User: The target is the cytoplasmic chaperone TorD from Bacillaceae: MQMIDQKVDTQLDTEQIEIHMARKSFYQLFHLLLSKPFTLETYKEIQEGGNIEGLLDLDQGGKLLYDFFKSEHIEESLQLARDDYFRLFIGPYSLPAPPWESVYRGKEHALFDFPTFEVRQLFQQFGLEIEKKPNQHVEAEDHIAFELEFMILLIEKTLQEKNEKTRRTLLMGQKDMVDKHLALWMPQFTGDIKNNASSTLFLGIADLLDGFIKFDSQVLNELLS

The starting nanobody, numbered sequentially along its chain, is: EVQLLESGGGEVQPGGSLRLSCAASGFTFSSYDMSWYRQAPGKQREWVSHIDDEGEIYYAESVKGRFTISRDNAKNTLYLQMSSLRAEDTAVYYCARFRSSTVMSIDVWGQGTLVTVKP

A model of the two together, with the target as the first chain:
């Protein structure tokens, strides 16, 4: 007599799949825009193939991003965005918009404080770690790019997972990242960007990102209820 | 020990040229993104130019068309060829190494080399 596995496997329905795909698309967009300087190739790919018209329906941040991607002055728009990127996020000790959670939430407002180690622990819970190379200084896991990448990876796993209990665990990890990390520093981070950016790209990100994180917190609450 | 050592700074007349060098040691130079930054008296340190490990090049608007960044991976050296120099280019110029991770962050700075453009 064969023992029947009592785990419940359920497929996501069409609406649930669309919700997760939309969530992933926004995290991918923010990760792309905040992780590296924007290339002409990526600009053209989004301009030609993306659903950028939907940005107009979001908010003022969505309109600013739409205007950036629809600019007839591509080279000038890219140059302004690149100048902002390197000025805001990259450089010496006092950045206009430092892209690490620990700078906003840590006791010393510096890297490698308790938020860095909390994020590292969350990565380890899901079998994730930053790839290291010889002679590379240690990365801080609470950089915006890594926190956003965590969300992308867990959303991908959620879309592929058929076991309902495992899928719920993946959603709880996403909620922990959003509620215990991203949401706690996005208001200050996006405020710094807004106060210091010149390009419509980063002004649009500043308006949209904080609102999206708050919205996604509510989405995750509903999905886990 | 990871080190970045800038050289080539000096005094020059407006319209003149200088070539800055940054000698890198203690790491696999070809695997890392590199930048030039500068700090003028009384101002914040600002980005000048960036070259990634695949050779993609970026310039700040203020120097585009006048400065050329390059790297010689065989010599572990980053260069900044400056031409058409102006008084506002007077600054200490710094070489910077980025982590070779998926994020853009600087983990090593050089000590800097002074460029003075005389009136």
């Amino acid at each position: 007599m064969q023992m029947i596995d009592q785990k419940v496997d359920t497929q996501l329905d069409t609406e649930q799949i669309e919700i997760h795909m939309a969530r992933k698309s926004f995290y991918q967009l923010f990760h792309l825009l905040l992780s590296k300087p924007f290339t002409l190739e990526t600009y053209k790919e989004i301009q030609e193939g993306g659903n950028i018209e939907g940005l107009l329906d979001l908010d003022q941040g969505g309109k600013l991003l739409y205007d950036f991607f629809k600019s007839e002055h591509i080279e000038e728009s890219l140059q302004l965005a690149r100048d902002d990127y390197f000025r805001l996020f990259i450089g010496p000790y006092s950045l206009p918009a430092p892209p690490w959670e620990s700078v906003y939430r840590g006791k010393e407002h510096a890297l490698f404080d308790f938020p860095t180690f909390e994020v590292r622990q969350l990565f380890q819970q899901f079998g994730l770690e930053i790839e290291k190379k010889p002679n590379q200084h240690v990365e801080a896991e609470d950089h915006i790019a890594f926190e956003l990448e965590f969300m992308i990876l867990l959303i991908e796993k959620t879309l592929q997972e058929k076991n309902e209990k495992t899928r719920r665990t993946l959603l709880m990890g996403q909620k922990d990242m959003v509620d215990k990390h991203l949401a706690l520093w996005m208001p200050q981070f996006t405020g710094d960007i807004k106060n210091n950016a010149s390009s419509t790209l980063f002004l649009g990100i500043a308006d949209l990102l904080d609102g999206f994180i708050k919205f996604d917190s509510q989405v995750l609450n509903e999905l886990l209820s | 020990e990871v080190q970045l050592l800038e050289s080539g700074g000096g005094e020059v007349q407006p319209g003149g040229s200088l070539r800055l060098s940054c000698a890198a040691s203690g790491f696999t130079f070809s695997s890392y993104d590199m930048s030039w930054y500068r700090q003028a008296p009384g101002k914040q340190r600002e980005w000048v130019s960036h070259i990634d490990d695949e050779g993609e090049i970026y310039y700040a608007e203020s120097v585009k068309g006048r400065f050329t960044i390059s790297r010689d991976n065989a010599k572990n050296t980053l260069y900044l060829q400056m031409s058409s120099l102006r008084a506002e280019d007077t600054a200490v110029y710094y070489c910077a190494r980025f982590r070779s991770s998926t994020v853009m962050s600087i983990d090593v700075w050089g000590q800097g080399t002074l460029v003075t453009v005389k009136p």

Model: Every structure and binding verdict here comes from computation, not from experiment.

User: The first mutant combines p.Ser35Asp, p.Tyr58Phe and p.Phe98Arg. In the nanobody, Ser35 of CDR1 grazes target Phe86, Tyr58 of CDR2 rests against target Pro37 and Arg82, and Phe98 of CDR3 lies on target Ile90. Are these replacements likely to strengthen binding?

Model: No, they are predicted to weaken it greatly, so the starting design remains the baseline. No reliable bound arrangement emerges. Placing charges beside the hydrophobic Phe86 and Ile90 of TorD may be costly, but the three effects cannot be separated.

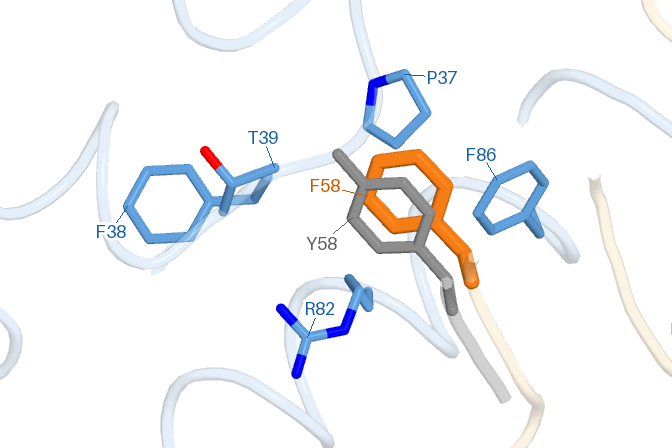
The p.Tyr58Phe replacement near target Pro37, Arg82 and Phe86, with the old side chain gray, the new one orange and target residues blue. Each close-up shows one of several predicted models, with close polar atoms joined by dashes; a bond that most other predictions lack is treated as absent in the text.

User: In CDR3, Ser100 brushes target Gln136, and Ile106 sits against target Ile90. Is p.Ser100Gln with p.Ile106Tyr a stronger binder, a weaker binder or no change?

Model: A much weaker binder, by prediction, with no trustworthy placement to read contacts from. Tyrosine may fit poorly where the compact, nonpolar isoleucine meets TorD, though the glutamine could also contribute.

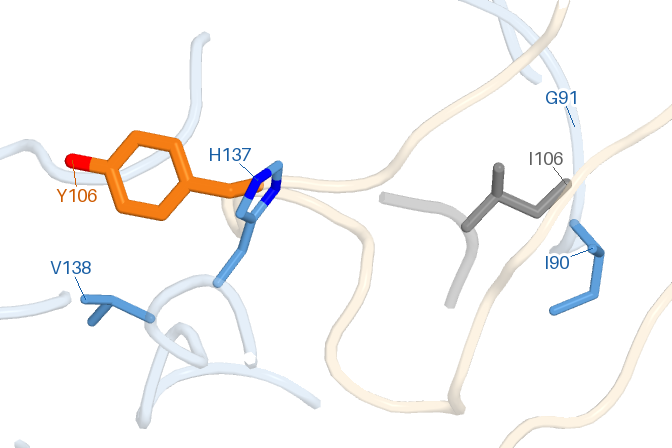
The p.Ile106Tyr replacement, overlaid on the baseline pose, near target Ile90, Gly91 and His137.

User: Tyr32 in CDR1 lightly touches target Pro134, Asn135 and Gln136, while Ser105 in CDR3 leans on target Trp100. Is binding enhanced by p.Tyr32Lys with p.Ser105Leu?

Model: No, predicted binding is diminished, and the new contacts are uncertain. Leucine might crowd a spot that suits a small serine, or the loss of the CDR1 aromatic ring might matter.

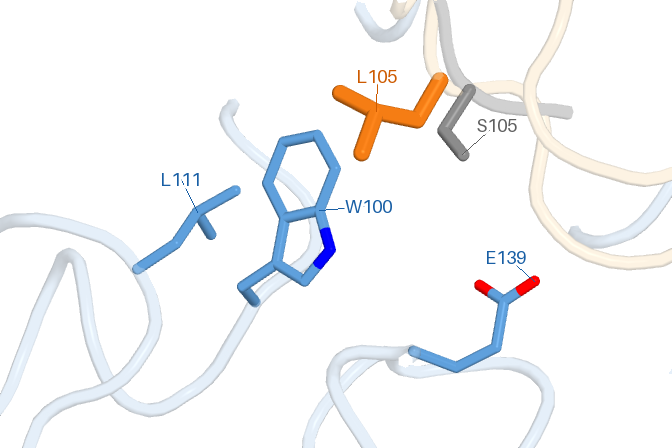
The p.Ser105Leu replacement beside target Trp100, Leu111 and Glu139.

User: What is the verdict on p.Ser35Ala, p.Arg99His and p.Asp107Leu? Binder Ser35 skims target Phe86. In CDR3, Arg99 hydrogen-bonds to the backbone of target Val138 and lies against Glu139, while Asp107 contacts target His137 and bonds to it through its own backbone.

Model: Strongly detrimental, as computed. The complex is too uncertain to describe, but changing two charged residues along this polar TorD loop plausibly disturbs the hydrogen bonding there.

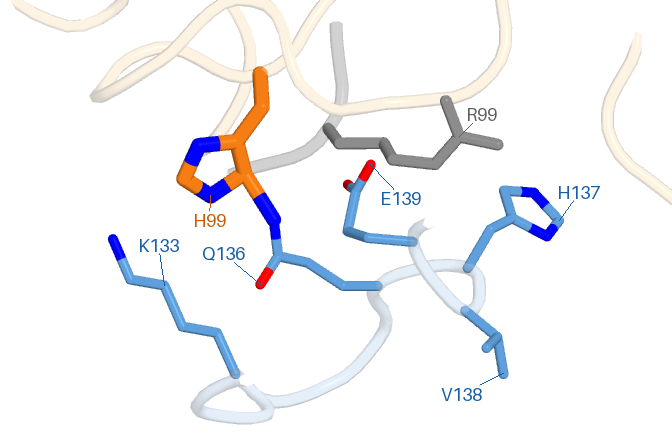
The p.Arg99His replacement near target Gln136, His137, Val138 and Glu139.

User: Also in CDR3, Arg97 grazes target Asn135 and His137, and Val103 nestles against target His143 and Phe146. Does binding survive p.Arg97His with p.Val103Tyr intact?

Model: No, it is expected to weaken, and the nanobody has no dependable position. Tyrosine may be too large for the valine's niche between two rings, although the shorter reach of histidine at position 97 is another candidate.

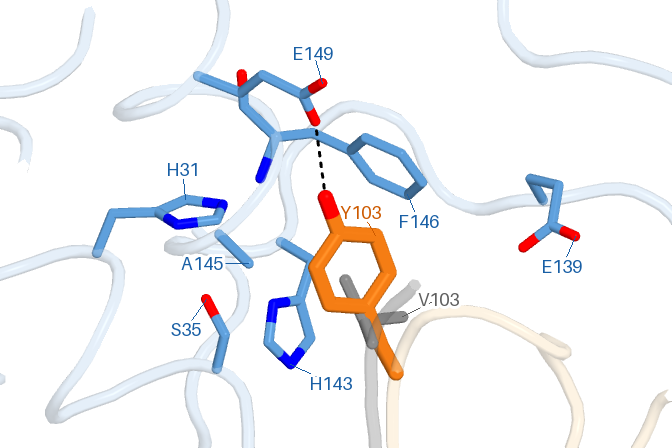
The p.Val103Tyr replacement among target His143, Ala145 and Phe146.

User: Is p.Tyr58Phe with p.Arg99Leu likely to strengthen binding? Binder Tyr58 meets target Pro37 and Arg82, and binder Arg99 meets target Glu139 and bonds to the Val138 backbone.

Model: Yes, predicted binding improves, and this mutant becomes the baseline. Phe58 keeps both partners and adds target Thr39. Leu99 gives up the hydrogen bond but lies against target Gln136 and Glu139. Elsewhere, the backbone of binder Gly26 gains a hydrogen bond to target Asn135.

Both replacements reduce polarity, which suggests that close packing serves these sites well, though neither can take the credit alone. Phe58 also appears in the first mutant, so that loss probably owes more to its companions.

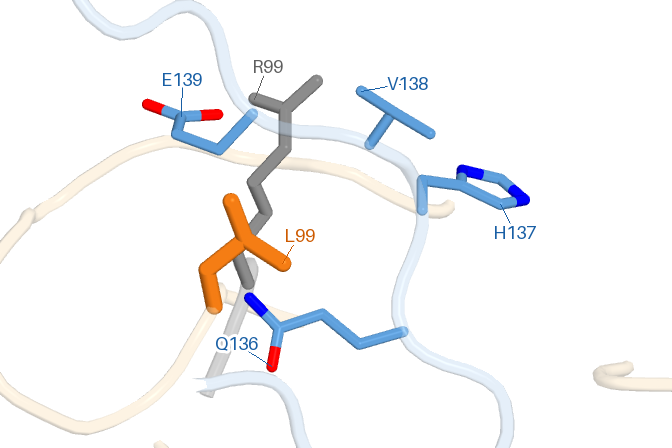
The p.Arg99Leu replacement alongside target Gln136, Val138 and Glu139.

User: Gly26 in CDR1 now has that backbone bond to target Asn135, and binder Ser100 has no steady partner. Sort p.Gly26Asn with p.Ser100Trp: stronger, weaker or unchanged?

Model: Far weaker than the new baseline in the predictions, with no convincing bound structure. Glycine may permit a backbone shape that the bond needs, and tryptophan may be hard to accommodate beside the TorD loop.

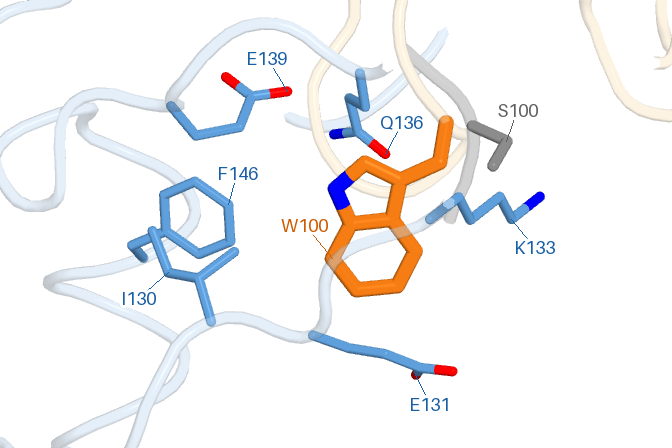
The p.Ser100Trp replacement near target Lys133, Gln136 and Glu139.

User: Is binding enhanced by p.Gly26Leu, p.Ser35Leu and p.Ile106Asn? The old residues respectively bond to target Asn135, brush Phe86 and rest on Ile90.

Model: No, it is predicted to be sharply diminished, and the contacts cannot be assigned. Asparagine puts a polar amide where isoleucine offers target Ile90 a hydrophobic partner. That is a plausible cost, alongside the loss of glycine's flexibility.

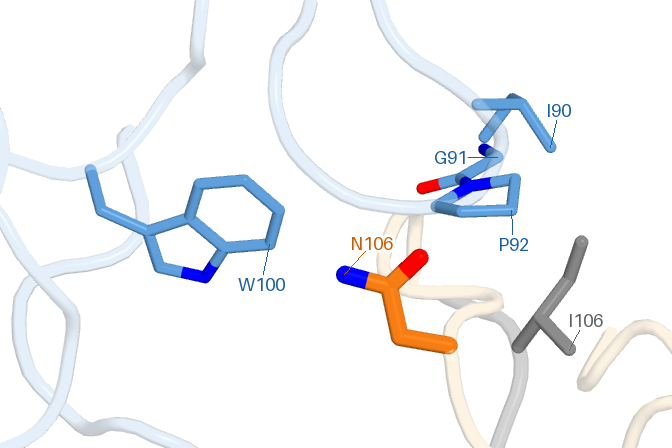
The p.Ile106Asn replacement beside target Ile90, Gly91 and Pro92.

User: In CDR3, Phe98 touches target Ile90, Met104 spans target Lys36, Pro37, Tyr85 and Phe86, and Ser105 just reaches target Trp100. Verdict on p.Phe98Ile, p.Met104Val and p.Ser105Tyr?

Model: Highly detrimental, by prediction. Without a credible complex the reason is a guess, but short, branched valine probably cannot fill the space that flexible methionine reaches into. Tyrosine also adds considerable bulk next door.

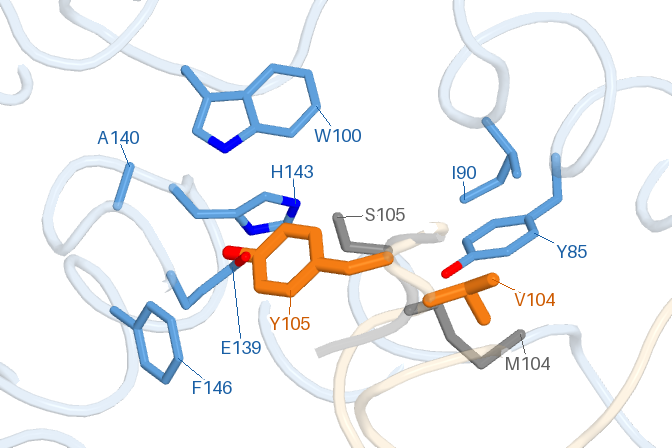
The p.Met104Val and p.Ser105Tyr replacements, overlaid on the baseline pose, near target Tyr85, Ile90 and Trp100.

User: Does binding survive p.Phe98Tyr, p.Thr102Glu and p.Ile106Trp intact? Binder Phe98 and Ile106 share target Ile90, while Thr102, in the same loop, skims target Ser35, Ala145, Phe146 and Glu149.

Model: No, computed binding weakens greatly, and the placement is unreliable. Enlarging both partners of target Ile90 could overcrowd it, and the new glutamate could be repelled by target Glu149.

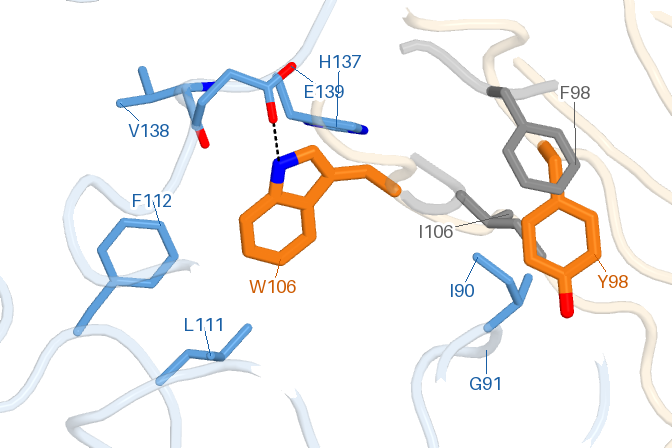
The p.Ile106Trp and p.Phe98Tyr replacements near target Ile90, His137 and Val138.

User: Binder Phe58 lies against target Pro37, Thr39 and Arg82, and binder Thr102 makes only glancing contacts around target Phe146. Is the reversion p.Phe58Tyr, together with p.Thr102Ile, likely to strengthen binding?

Model: No, the prediction is that it weakens. Tyr58 keeps target Pro37 and Arg82 but trades Thr39 for Phe86, and Ile102 settles against target Phe146. These contacts look reasonable and do not explain the loss. The result fits a preference for phenylalanine at position 58 without isolating it.

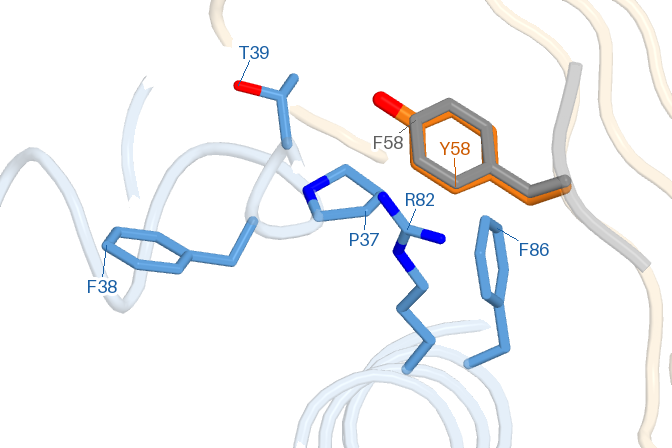
The p.Phe58Tyr replacement among target Pro37, Thr39, Arg82 and Phe86.

User: Which bin fits p.Gly26Arg, p.Phe58Val and p.Phe98Ile: stronger, weaker or no change? Gly26 bonds to target Asn135, Phe58 covers target Pro37, Thr39 and Arg82, and Phe98 meets target Ile90.

Model: Weaker, by a large predicted margin. Arg26 only grazes target Asn135, without the hydrogen bond. Val58 touches target Arg82 and Phe86 but loses Pro37 and Thr39, and Ile98 scarcely reaches target Ile90. The smaller side chains seem unable to replace the rings.

Binder Glu56 also comes close to the like-charged target Glu41. Added packing of binder Ser105 on target Trp100, and of binder Ile106 on target Gly91, apparently does not compensate.

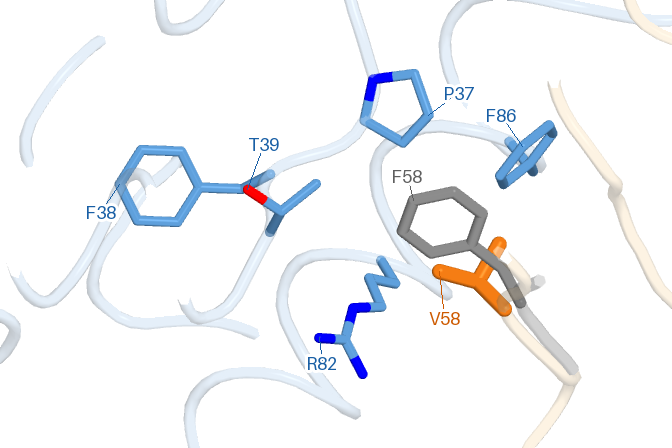
The p.Phe58Val replacement near target Pro37, Thr39, Arg82 and Phe86.

User: Is binding enhanced by p.Ser35Tyr, p.Phe58Leu and p.Tyr59Trp? Binder Ser35 brushes target Phe86. In CDR2, Phe58 rests on target Pro37, Thr39 and Arg82, and the Tyr59 backbone bonds to target Gln79.

Model: No, modelled binding is greatly diminished, with no well-defined complex. Tyrosine may crowd position 35, and leucine lacks the flat face of phenylalanine. Since position 59 bonds through its backbone, a larger side chain offers no obvious benefit.

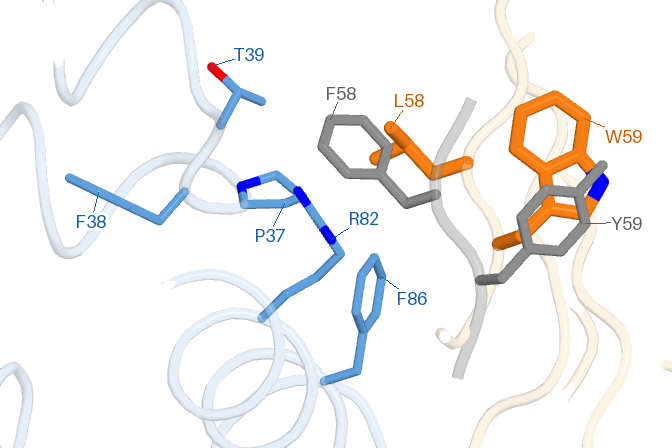
The p.Phe58Leu and p.Tyr59Trp replacements near target Pro37, Arg82 and Phe86.

User: In the baseline, binder Arg97 hydrogen-bonds to the backbone of target Asn135, and binder Ser105 lightly touches target Trp100. Verdict on p.Arg97Phe with p.Ser105Asp?

Model: Very detrimental in the computation, which leaves the new contacts unresolved. A phenylalanine side chain cannot donate arginine's hydrogen bond, and aspartate may sit uncomfortably near target Trp100 and the acidic Glu139.

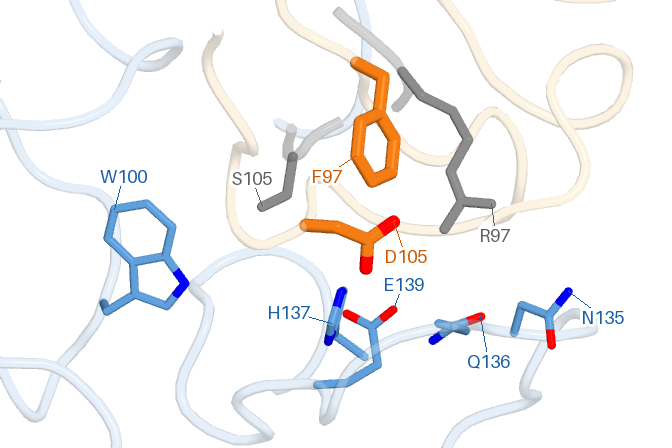
The p.Ser105Asp and p.Arg97Phe replacements near target Trp100, Asn135 and Glu139.

User: Does binding survive p.Phe58Trp, p.Leu99His and p.Ile106Ser intact? Phe58 contacts target Pro37, Thr39 and Arg82, Leu99 contacts target Gln136 and Glu139, and Ile106 contacts target Ile90.

Model: No, it is expected to weaken severely, and no bound geometry is dependable. Three packing residues change at once. Serine probably leaves target Ile90 less covered, while tryptophan and histidine may fit their sites less well.

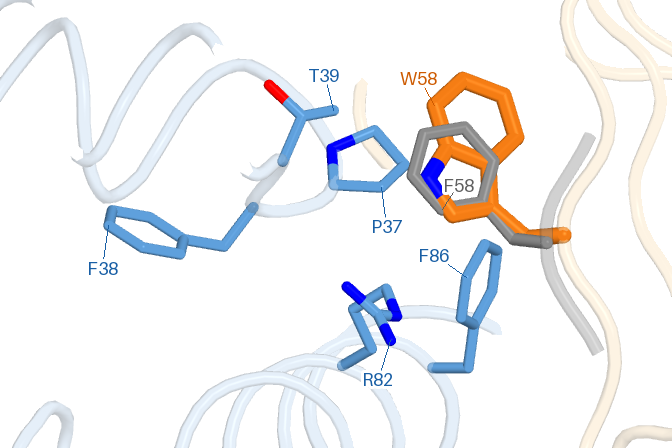
The p.Phe58Trp replacement beside target Pro37, Thr39 and Arg82.

User: Is p.Ser35Arg with p.Phe58Val likely to strengthen binding? The serine grazes target Phe86, and the phenylalanine lies across target Pro37, Thr39 and Arg82.

Model: No, it is predicted to weaken it greatly, again without a clear placement. A long, charged arginine may not fit beside target Phe86, and valine offers less packing surface than a ring.

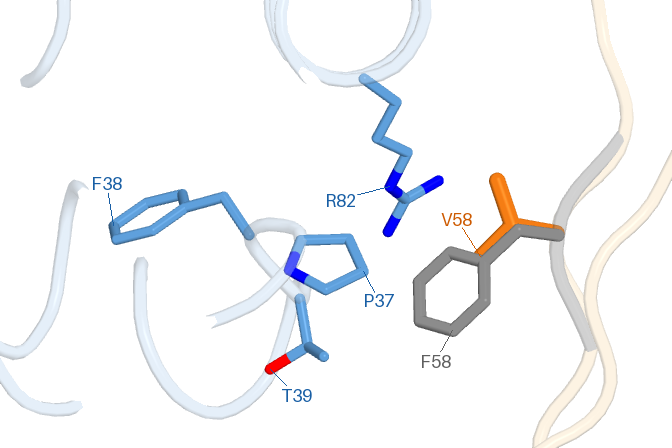
The p.Phe58Val replacement, overlaid on the baseline pose, near target Pro37, Thr39 and Arg82.

User: Glu56 in CDR2 rests against target Thr39. In CDR3, Ser100 has no steady contact and Val108 skims target His137. Sort p.Glu56Leu, p.Ser100Asp and p.Val108Leu together: stronger, weaker or unchanged?

Model: A much stronger binder, as predicted, and the new baseline. Asp100 lies against target Lys133 and forms a salt bridge with it, while its backbone hydrogen-bonds to target Lys133 and Gln136. Leu56 only brushes target Thr39, and Leu108 has no lasting contact.

Elsewhere, binder Val2 meets target Asn135, and binder Tyr32 and Lys64 gain hydrogen bonds to target Gln136 and Gln79 respectively. Binder Phe58 loses target Thr39, and the backbone of binder Asp107 loses its bond to target His137.

Charge pairing that anchors the TorD loop is the most visible explanation, but removing an acid near target Glu41 may also help, and no mutant separates the replacements.

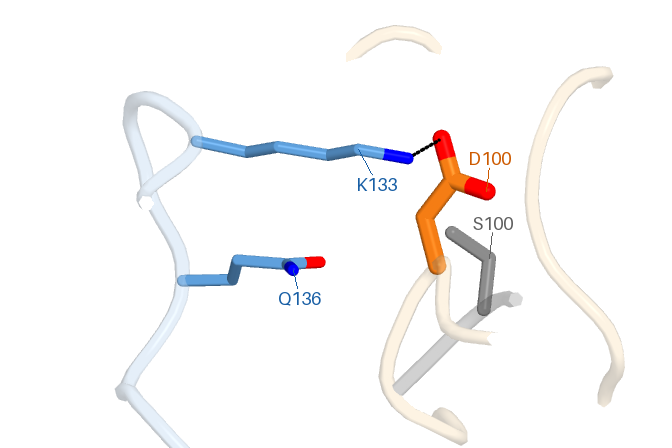
The p.Ser100Asp replacement with target Lys133 and Gln136.

User: Which design is best overall?

Model: The one carrying p.Glu56Leu, p.Tyr58Phe, p.Arg99Leu, p.Ser100Asp and p.Val108Leu. It is predicted to bind far better than the start, and its interface is modelled with confidence.

Its sequence is: EVQLLESGGGEVQPGGSLRLSCAASGFTFSSYDMSWYRQAPGKQREWVSHIDDEGLIFYAESVKGRFTISRDNAKNTLYLQMSSLRAEDTAVYYCARFLDSTVMSIDLWGQGTLVTVKP

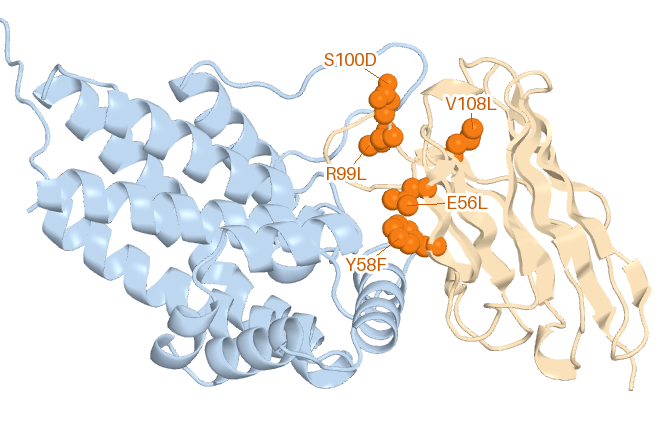
The whole final complex, with TorD pale blue, the nanobody pale orange and side chains that differ from the start as orange spheres.

User: What does this target want from a binder?

Model: The predictions favor well-fitted hydrophobic packing: binder Phe58 and Met104 around target Pro37 and Phe86, binder Phe98 and Ile106 on target Ile90, and binder Val103 against target His143 and Phe146. Binder Trp47 and His50 also cover target Phe86, while framework Tyr37, Arg45 and Trp109 meet the target's Gly91 and Pro92 stretch.

Along the target loop from Lys133 to Glu139, they favor a mixed surface on the binder: leucine at 99 for packing, aspartate at 100 for the salt bridge, and hydrogen bonds from Tyr32, Arg97, Ser105 and Asp107.

They disfavor mutants that resize or add polarity to the partners of target Ile90, remove the ring at binder position 58, or replace binder Gly26, Ser35 or Ser105. Because every mutant combines replacements, these preferences are inferred rather than established one position at a time.